A minibinder for a Streptomyces DUF3168 domain-containing protein

The target is a DUF3168 domain-containing protein from Streptomyces.

Target sequence: MPYPSTELVATAWLQQVPDMQADVGTELPKDPTTWPDGFVQVMTVGGTPGIHLPMRRPVVQVDCWAATPGSPEPPWGLASHLGALILAATYTAGQRLTELPDLFGTVRVQSAYAVSEPRRIPSDEARFARVQFDLQLHWSAA

Starting binder sequence: SIIKILKIIVGHLNIKINYLIKKYYGSDDEGEALRTAKMMKISLKYANFFAYKLIKAEKEEKARQ

Here is the predicted structure of the unmutated complex.
């Protein structure tokens, strides 16, 4: 099994959050009609490099994006809902065996929790809502 | 039932692993951190083993319904 990246693990865990309707990925598609239920963007911002310990503890930045095509008003309610959905999963479904795509197999996410409060972030695109927080993961090979 | 027993075992191992994570990252002493990492590796092995047995047992129970 190839060793999965932090973003692959985080994306898979986030995509498997119960009731997650948004697509999850590392790059926000430019056309908001391709993400009508919102988009959850992940970027690694910290964590421990490869070491003696079998447990990894990266920190990822999570951006919950939302847009209503044809409307000038950013749908802050949907962006906030995505953030709340992820936070709820950290309390109720944080520890999970998490299936990865493309024959990467399965990893154990031992815990997930927010290390910053979700906050609104101004966007260059005034029609887009963006809610951001940092997520700490602890994961290992399964 | 076997499912209940497996859930209890997995739950205890998850609690132990979470404790070991705190102990590892809260340690100032490299020797203590290395001993904690070894205990964590063993606990993860058993947690994964029983988690897969639980998944299998749950699938078999659903197939009987």
């Amino acid at each position: 099994m190839p060793y999965p990246s932090t973003e692959l693990v985080a994306t898979a865990w986030l995509q498997q959050v119960p009731d997650m309707q948004a697509d999850v990925g590392t790059e926000l598609p430019k056309d908001p009609t391709t993400w009508p239920d919102g988009f959850v963007q992940v970027m690694t911002v910290g964590g421990t490099p490869g070491i003696h310990l079998p447990m990894r503890r990266p920190v990822v930045q999570v951006d919950c994006w939302a847009a209503t095509p044809g409307s000038p008003e950013p749908p802050w309610g949907l962006a906030s809902h995505l953030g709340a959905l992820i936070l709820a999963a950290t309390y109720t479904a944080g520890q999970r065996l998490t299936e990865l795509p493309d024959l990467f197999g399965t990893v154990r996410v031992q815990s997930a929790y927010a290390v910053s409060e979700p906050r609104r972030i101004p966007s260059d695109e005034a029609r887009f809502a963006r809610v951001q927080f940092d997520l700490q993961l602890h994961w290992s090979a399964a | 039932s076997i499912i209940k027993i497996l859930k209890i075992i997995v739950g205890h191992l998850n609690i132990k692993i979470n404790y070991l994570i705190k102990k590892y990252y809260g340690s100032d002493d490299e020797g203590e951190a290395l001993r904690t990492a070894k205990m964590m590796k063993i606990s993860l092995k058993y947690a994964n083993f029983f988690a897969y047995k639980l998944i299998k047992a749950e699938k078999e129970e659903k197939a009987r319904q």

All structures and changes in binding described here are computed predictions, not measurements.

The first mutant carries A51→E in helix 2. The starting design has no reliable pose on the target, so the alanine has no assignable contacts. The variant shows improved predicted binding and becomes the best design so far. Its glutamate lies against target R96 and L97, and the longer, acidic side chain probably suits a patch that includes two arginines, R96 and R108.

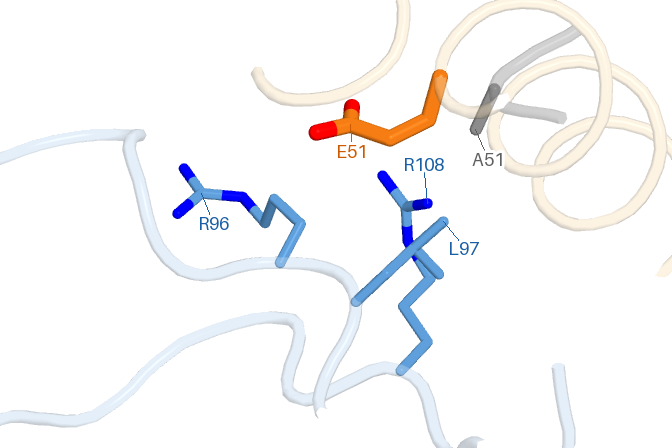
Binder A51→E beside target R96, L97 and R108, with the old side chain in gray, the new one in orange and target residues in blue. Each close-up shows one of several predicted models, with close polar atoms joined by dashes; the discussion ignores those that don't recur across predictions.

In helix 1, Y24→E replaces a tyrosine that rests on target L53. In short, binding is predicted to stay about the same, and the swap is not kept. The glutamate still meets L53 and forms a salt bridge with target R57, while binder Y25 trades its contact with L53 for a hydrogen bond to target H138. The polar gains may simply offset the lost packing.

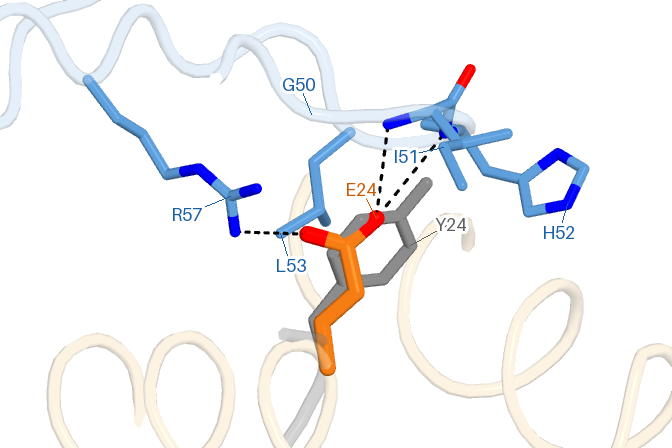
Binder Y24→E with target H52, L53 and R57.

The double mutant L44→T/A47→E alters a leucine that sits against target M55 and an alanine that grazes target R108. In silico, the pair should lower affinity sharply, and it is set aside. The binder no longer has a dependable pose. Lost hydrophobic contact or crowding at binder position 47 could each be responsible.

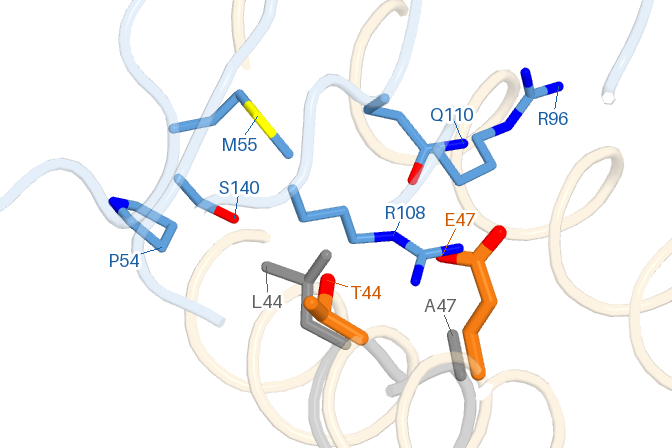
Binder L44→T/A47→E, overlaid on the earlier design's pose, with target P54, M55, R108 and Q110.

A47→K changes only that alanine at the edge of target R108. The variant's predicted binding falls far short of the best design so far, and the alanine stays. No convincing complex emerges. A lysine would bring both bulk and positive charge close to the arginine, and a shortage of room would also fit the preceding result with glutamate.

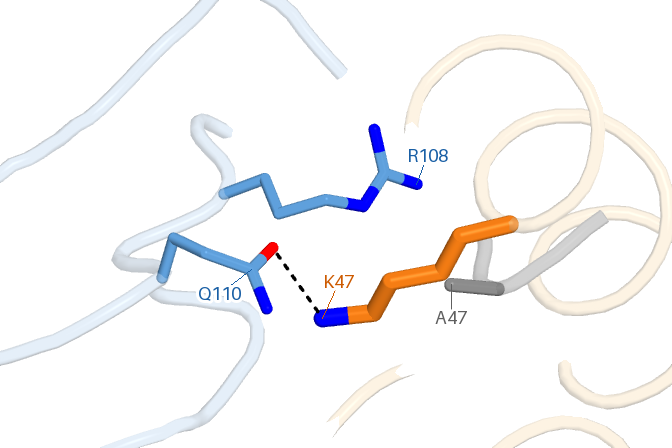
Binder A47→K with target R108 and Q110.

I17→V trims one carbon from a helix 1 side chain that leans on target Q110. Against the best design so far, modelled binding is about equivalent, so isoleucine is retained. Valine makes the same contact, and binder N14 gains a backbone hydrogen bond with Q110. The extra carbon appears to matter little.

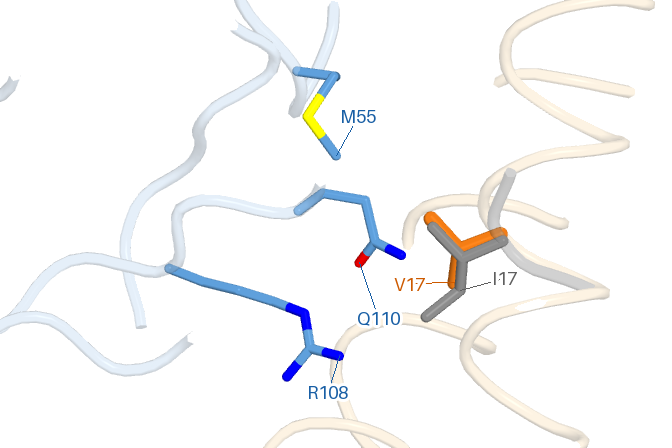
Binder I17→V with target M55, R108 and Q110.

The mutant I17→S/E51→F changes the same isoleucine, along with the glutamate lying against target R96 and L97. It shows greatly reduced predicted binding and is dropped. Its position on the target is uncertain. Serine gives up nonpolar surface that valine preserves, and phenylalanine removes a negative charge near the target's arginines, but the two effects cannot be separated.

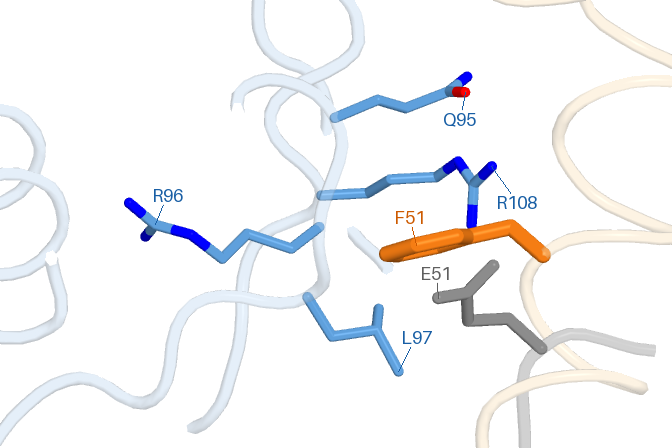
Binder E51→F with target Q95, R96, L97 and R108.

Both swaps in N14→Y/I21→E fall in helix 1. The asparagine touches target R96 and hydrogen-bonds to R108 and Q110, while the isoleucine nestles among target M55, Q110 and H138. The prediction, in brief, is much worse binding, and neither swap is kept. No trustworthy pose is found. Tyrosine may be too large to reproduce the asparagine's bonds, and glutamate would put a charge where a nonpolar group meets methionine.

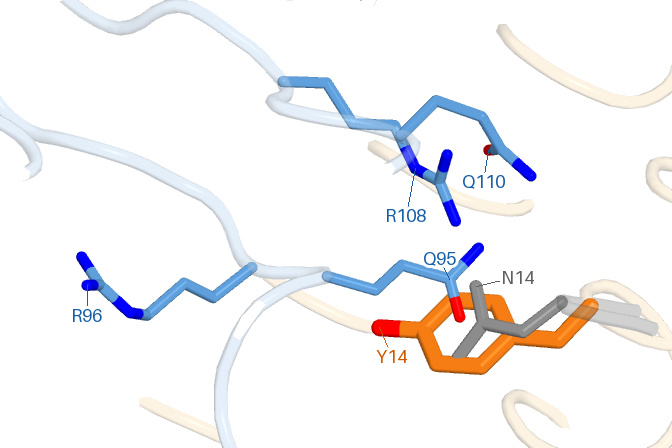
Binder N14→Y with target R96, R108 and Q110.

Y25→H/Y52→R replaces one tyrosine in each helix. Binder Y25 lies against target L53 and R57 and hydrogen-bonds to the backbone of target M55, while binder Y52 rests on target L97. By computation, the pair should raise affinity, and both swaps are carried forward.

The histidine keeps the contacts with target L53 and R57 and now hydrogen-bonds to R57. The new arginine only brushes target L97, T106 and A142. Elsewhere, binder E51 gains a hydrogen bond to the backbone of L97, and binder I21 loses touch with target Q110. The new bonds may explain the gain, though neither swap can take the credit alone.

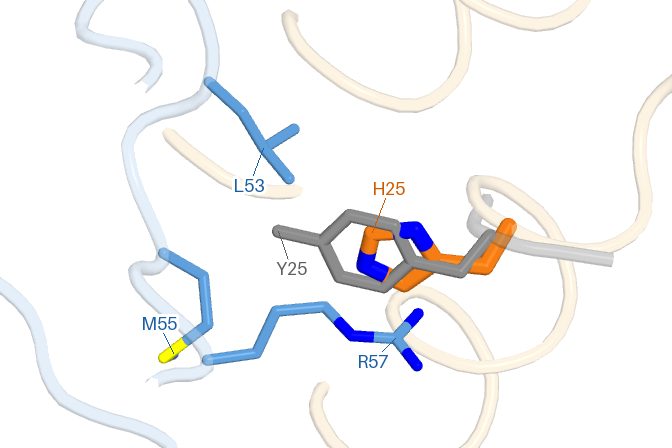
Binder Y25→H with target L53, M55 and R57.

N14→L/H25→V puts aliphatic side chains in place of the asparagine bonded to target R108 and Q110 and the histidine bonded to target R57. In modelled binding, the variant underperforms the best design so far by a wide margin and is discarded. It cannot be placed with confidence. Leucine is close to asparagine in size, but neither new side chain can form hydrogen bonds, which suggests that polarity matters at one or both sites.

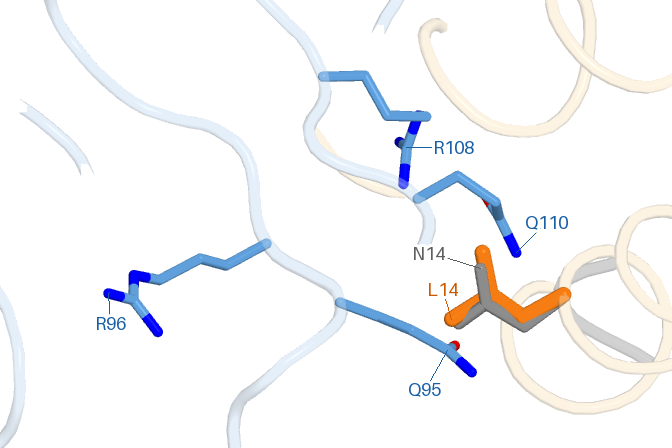
Binder N14→L with target R96, R108 and Q110.

In N18→D/A33→K, the helix 1 asparagine starts out hydrogen-bonded to target Q110, and the helix 2 alanine has no consistent partner. Compared with the best design so far, predicted binding is stronger, and both swaps are adopted. The aspartate preserves the bond to Q110, and the lysine just reaches target H52. That histidine also gains packing from binder Y24 and a hydrogen bond from binder E30. A closer fit around this target loop may be the cause, or the added negative charge near target R96.

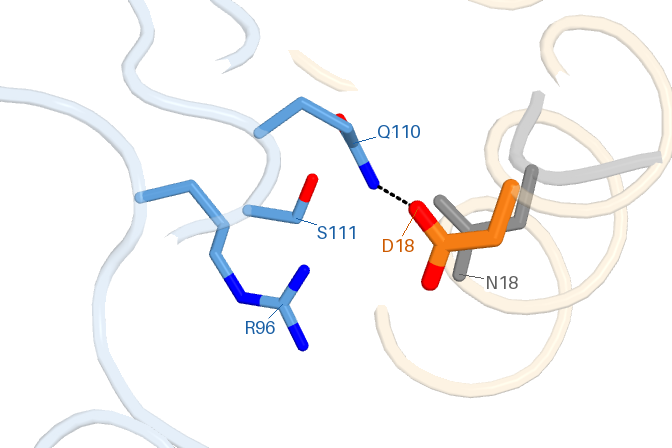
Binder N18→D with target R96, Q110 and S111.

N14→T/I55→N changes the asparagine that links target R108 and Q110, together with a helix 2 isoleucine seated on target Q95 and L97. The variant shows much weaker predicted binding and is not retained. No well-defined pose results. Threonine may be too short to reach both of the asparagine's partners, and a polar amide is probably a poor match for target L97.

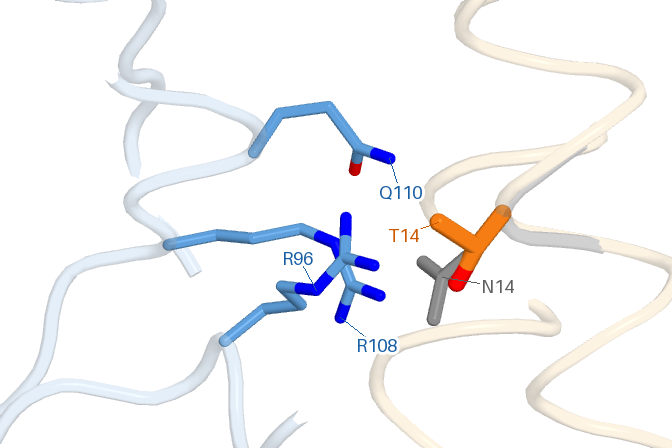
Binder N14→T, overlaid on the earlier design's pose, with target R96, R108 and Q110.

The single swap L44→S replaces the leucine that presses on target M55. Put briefly, far worse binding is expected, and leucine stays. Serine makes only glancing contact with M55, and binder Y24 no longer rests on target H52. Binder D18 gains a salt bridge with target R96, but this apparently cannot make up for the missing hydrophobic packing.

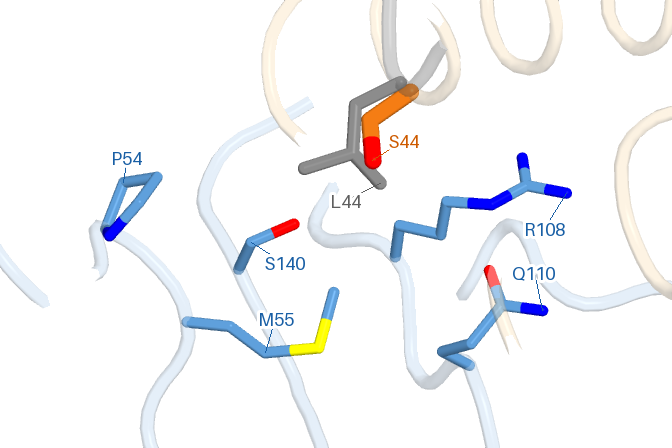
Binder L44→S with target P54, M55, R108 and S140.

E51→A/R52→Y restores two starting residues. By now the glutamate lies along target Q95, R96 and L97, hydrogen-bonds to the backbone of the latter two, and forms a salt bridge with target R108. The binder's arginine only skims target L97 and A142. In silico, the reversal should cut affinity steeply, and it is rejected.

Alanine still touches target Q95 and L97, and tyrosine returns to L97, but the glutamate's polar bonds are gone, as is the packing of binder Y24 on target H52. Taken with the first mutant, this points to the glutamate as the likelier source of the difference.

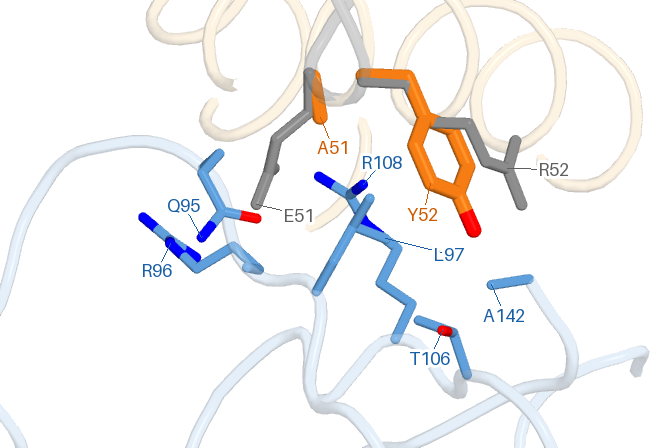
Binder E51→A/R52→Y with target Q95, R96, L97, R108 and A142.

H25→F/I55→L exchanges the histidine that touches target L53 and bonds to R57, and the isoleucine on target Q95 and L97. The variant's predicted binding trails that of the best design so far, which stands. Phenylalanine meets target G50 and R57 without a hydrogen bond, leucine keeps the isoleucine's partners, and binder K41 gains a hydrogen bond to the backbone of target H52. The lost bond to R57 is a plausible cause, although leucine's different shape may contribute.

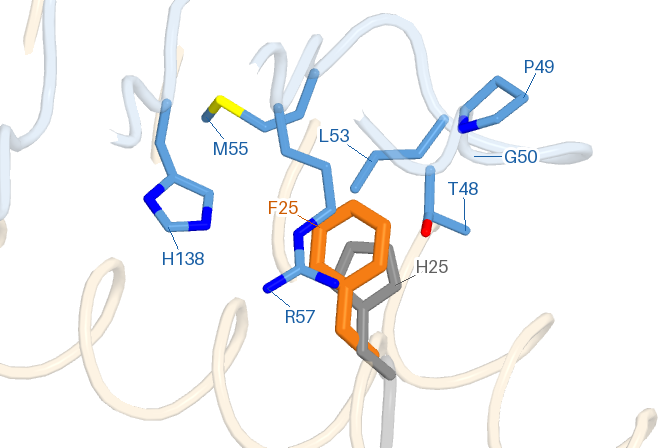
Binder H25→F with target G50, L53, M55 and R57.

Two isoleucines change in I17→S/I55→Y, the first lying against target Q110 and the second against target Q95 and L97. Relative to the best design so far, computed binding is far weaker, so both isoleucines remain. The mutant has no reliable placement. Both mutants with serine at binder position 17 fare badly, but each has a second swap, and here the tyrosine could be too bulky.

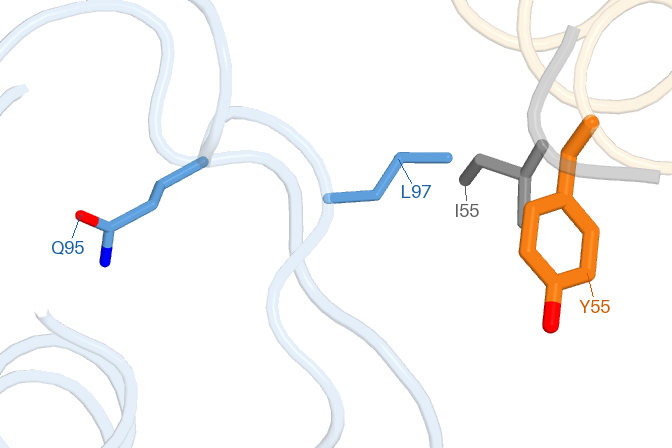
Binder I55→Y with target Q95 and L97.

L44→D puts an acid in place of the leucine on target M55. The variant shows strongly reduced predicted binding and is not kept. The aspartate forms a salt bridge with target R108 and a hydrogen bond to S140, and binder N14 gains a backbone hydrogen bond with target Q110. However, the leucine's contact with M55 disappears, binder A37 leaves target H52, and binder N48 loses its bond to R108. As with serine, new polar bonds seem a poor substitute for nonpolar packing here.

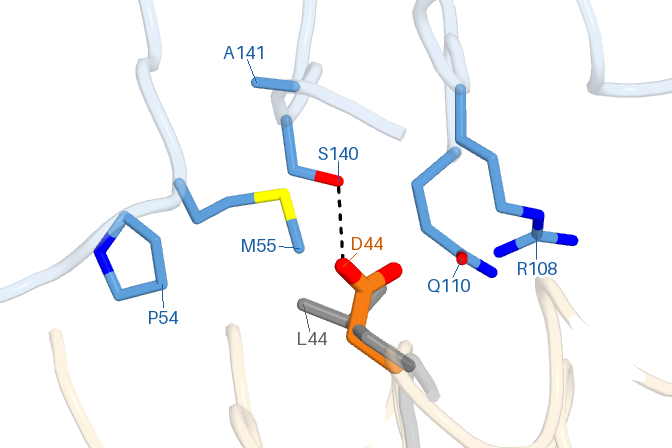
Binder L44→D with target M55, R108, Q110 and S140.

I55→A shortens the side chain on target Q95 and L97 to a methyl group. In short, the prediction is worse binding, and isoleucine is kept. Alanine scarcely reaches Q95, binder E51 loses its bond to the L97 backbone, and binder Y24 stops resting on target H52. Binder M40 and L44 pick up contacts with target P54. The isoleucine probably both covers L97 and helps hold the nearby glutamate in position.

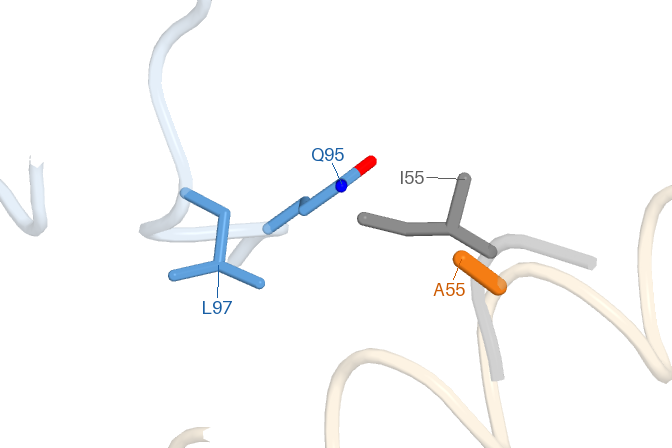
Binder I55→A with target Q95 and L97.

A47→S/N48→L alters adjacent residues in helix 2. The alanine lightly touches target R108, while the asparagine hydrogen-bonds to it and rests on target A142. By computation, the pair should greatly lower affinity, and it is set aside. No credible pose remains. Leucine cannot supply the bond to R108, and even serine may be unwelcome at binder position 47, so the cause is unresolved.

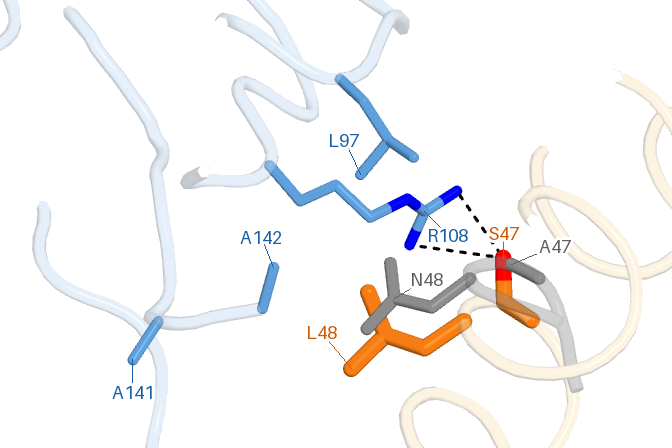
Binder A47→S/N48→L with target L97, R108, A141 and A142.

The best design overall is N18→D/Y25→H/A33→K/A51→E/Y52→R. It is predicted to bind far better than the starting design, and its interface is modelled with confidence.

Final binder sequence: SIIKILKIIVGHLNIKIDYLIKKYHGSDDEGEKLRTAKMMKISLKYANFFERKLIKAEKEEKARQ

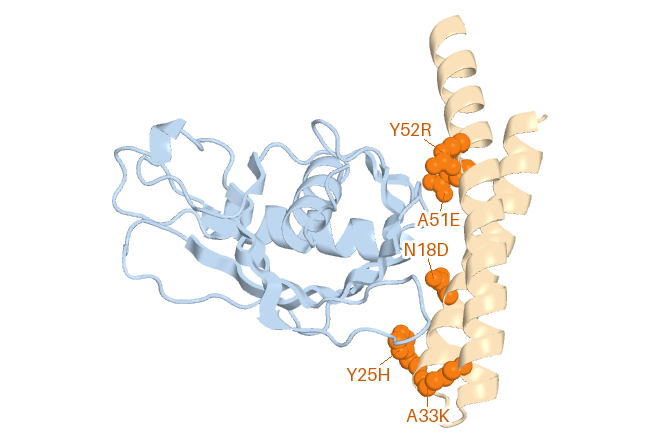
The whole final complex, with the target in pale blue, the binder in pale orange and side chains that differ from the start as orange spheres.

The predictions favor a binder that meets target R96, R108 and Q110 with acids and amides. The clearest case is glutamate at binder position 51, which engages both R108 and the target backbone. Binder N14, D18 and N48 complete the network, although each is changed only alongside another swap. At the target loop from I51 to R57, the favored design offers hydrogen bonds from Y24, H25 and E30, and glutamate does about as well as tyrosine at position 24.

The predictions also favor aliphatic side chains on the target's nonpolar spots: above all binder L44 on target M55, accompanied by binder I21 and M40, and binder I55 on target L97. Binder position 17 accepts isoleucine or valine, and position 47 is best left as alanine. The binder swaps to avoid are polar residues at 44, even when they add a salt bridge, lysine at 47, truncation at 55 and loss of the acid at 51, and probably also those that remove hydrogen bonds at 14, 25 or 48.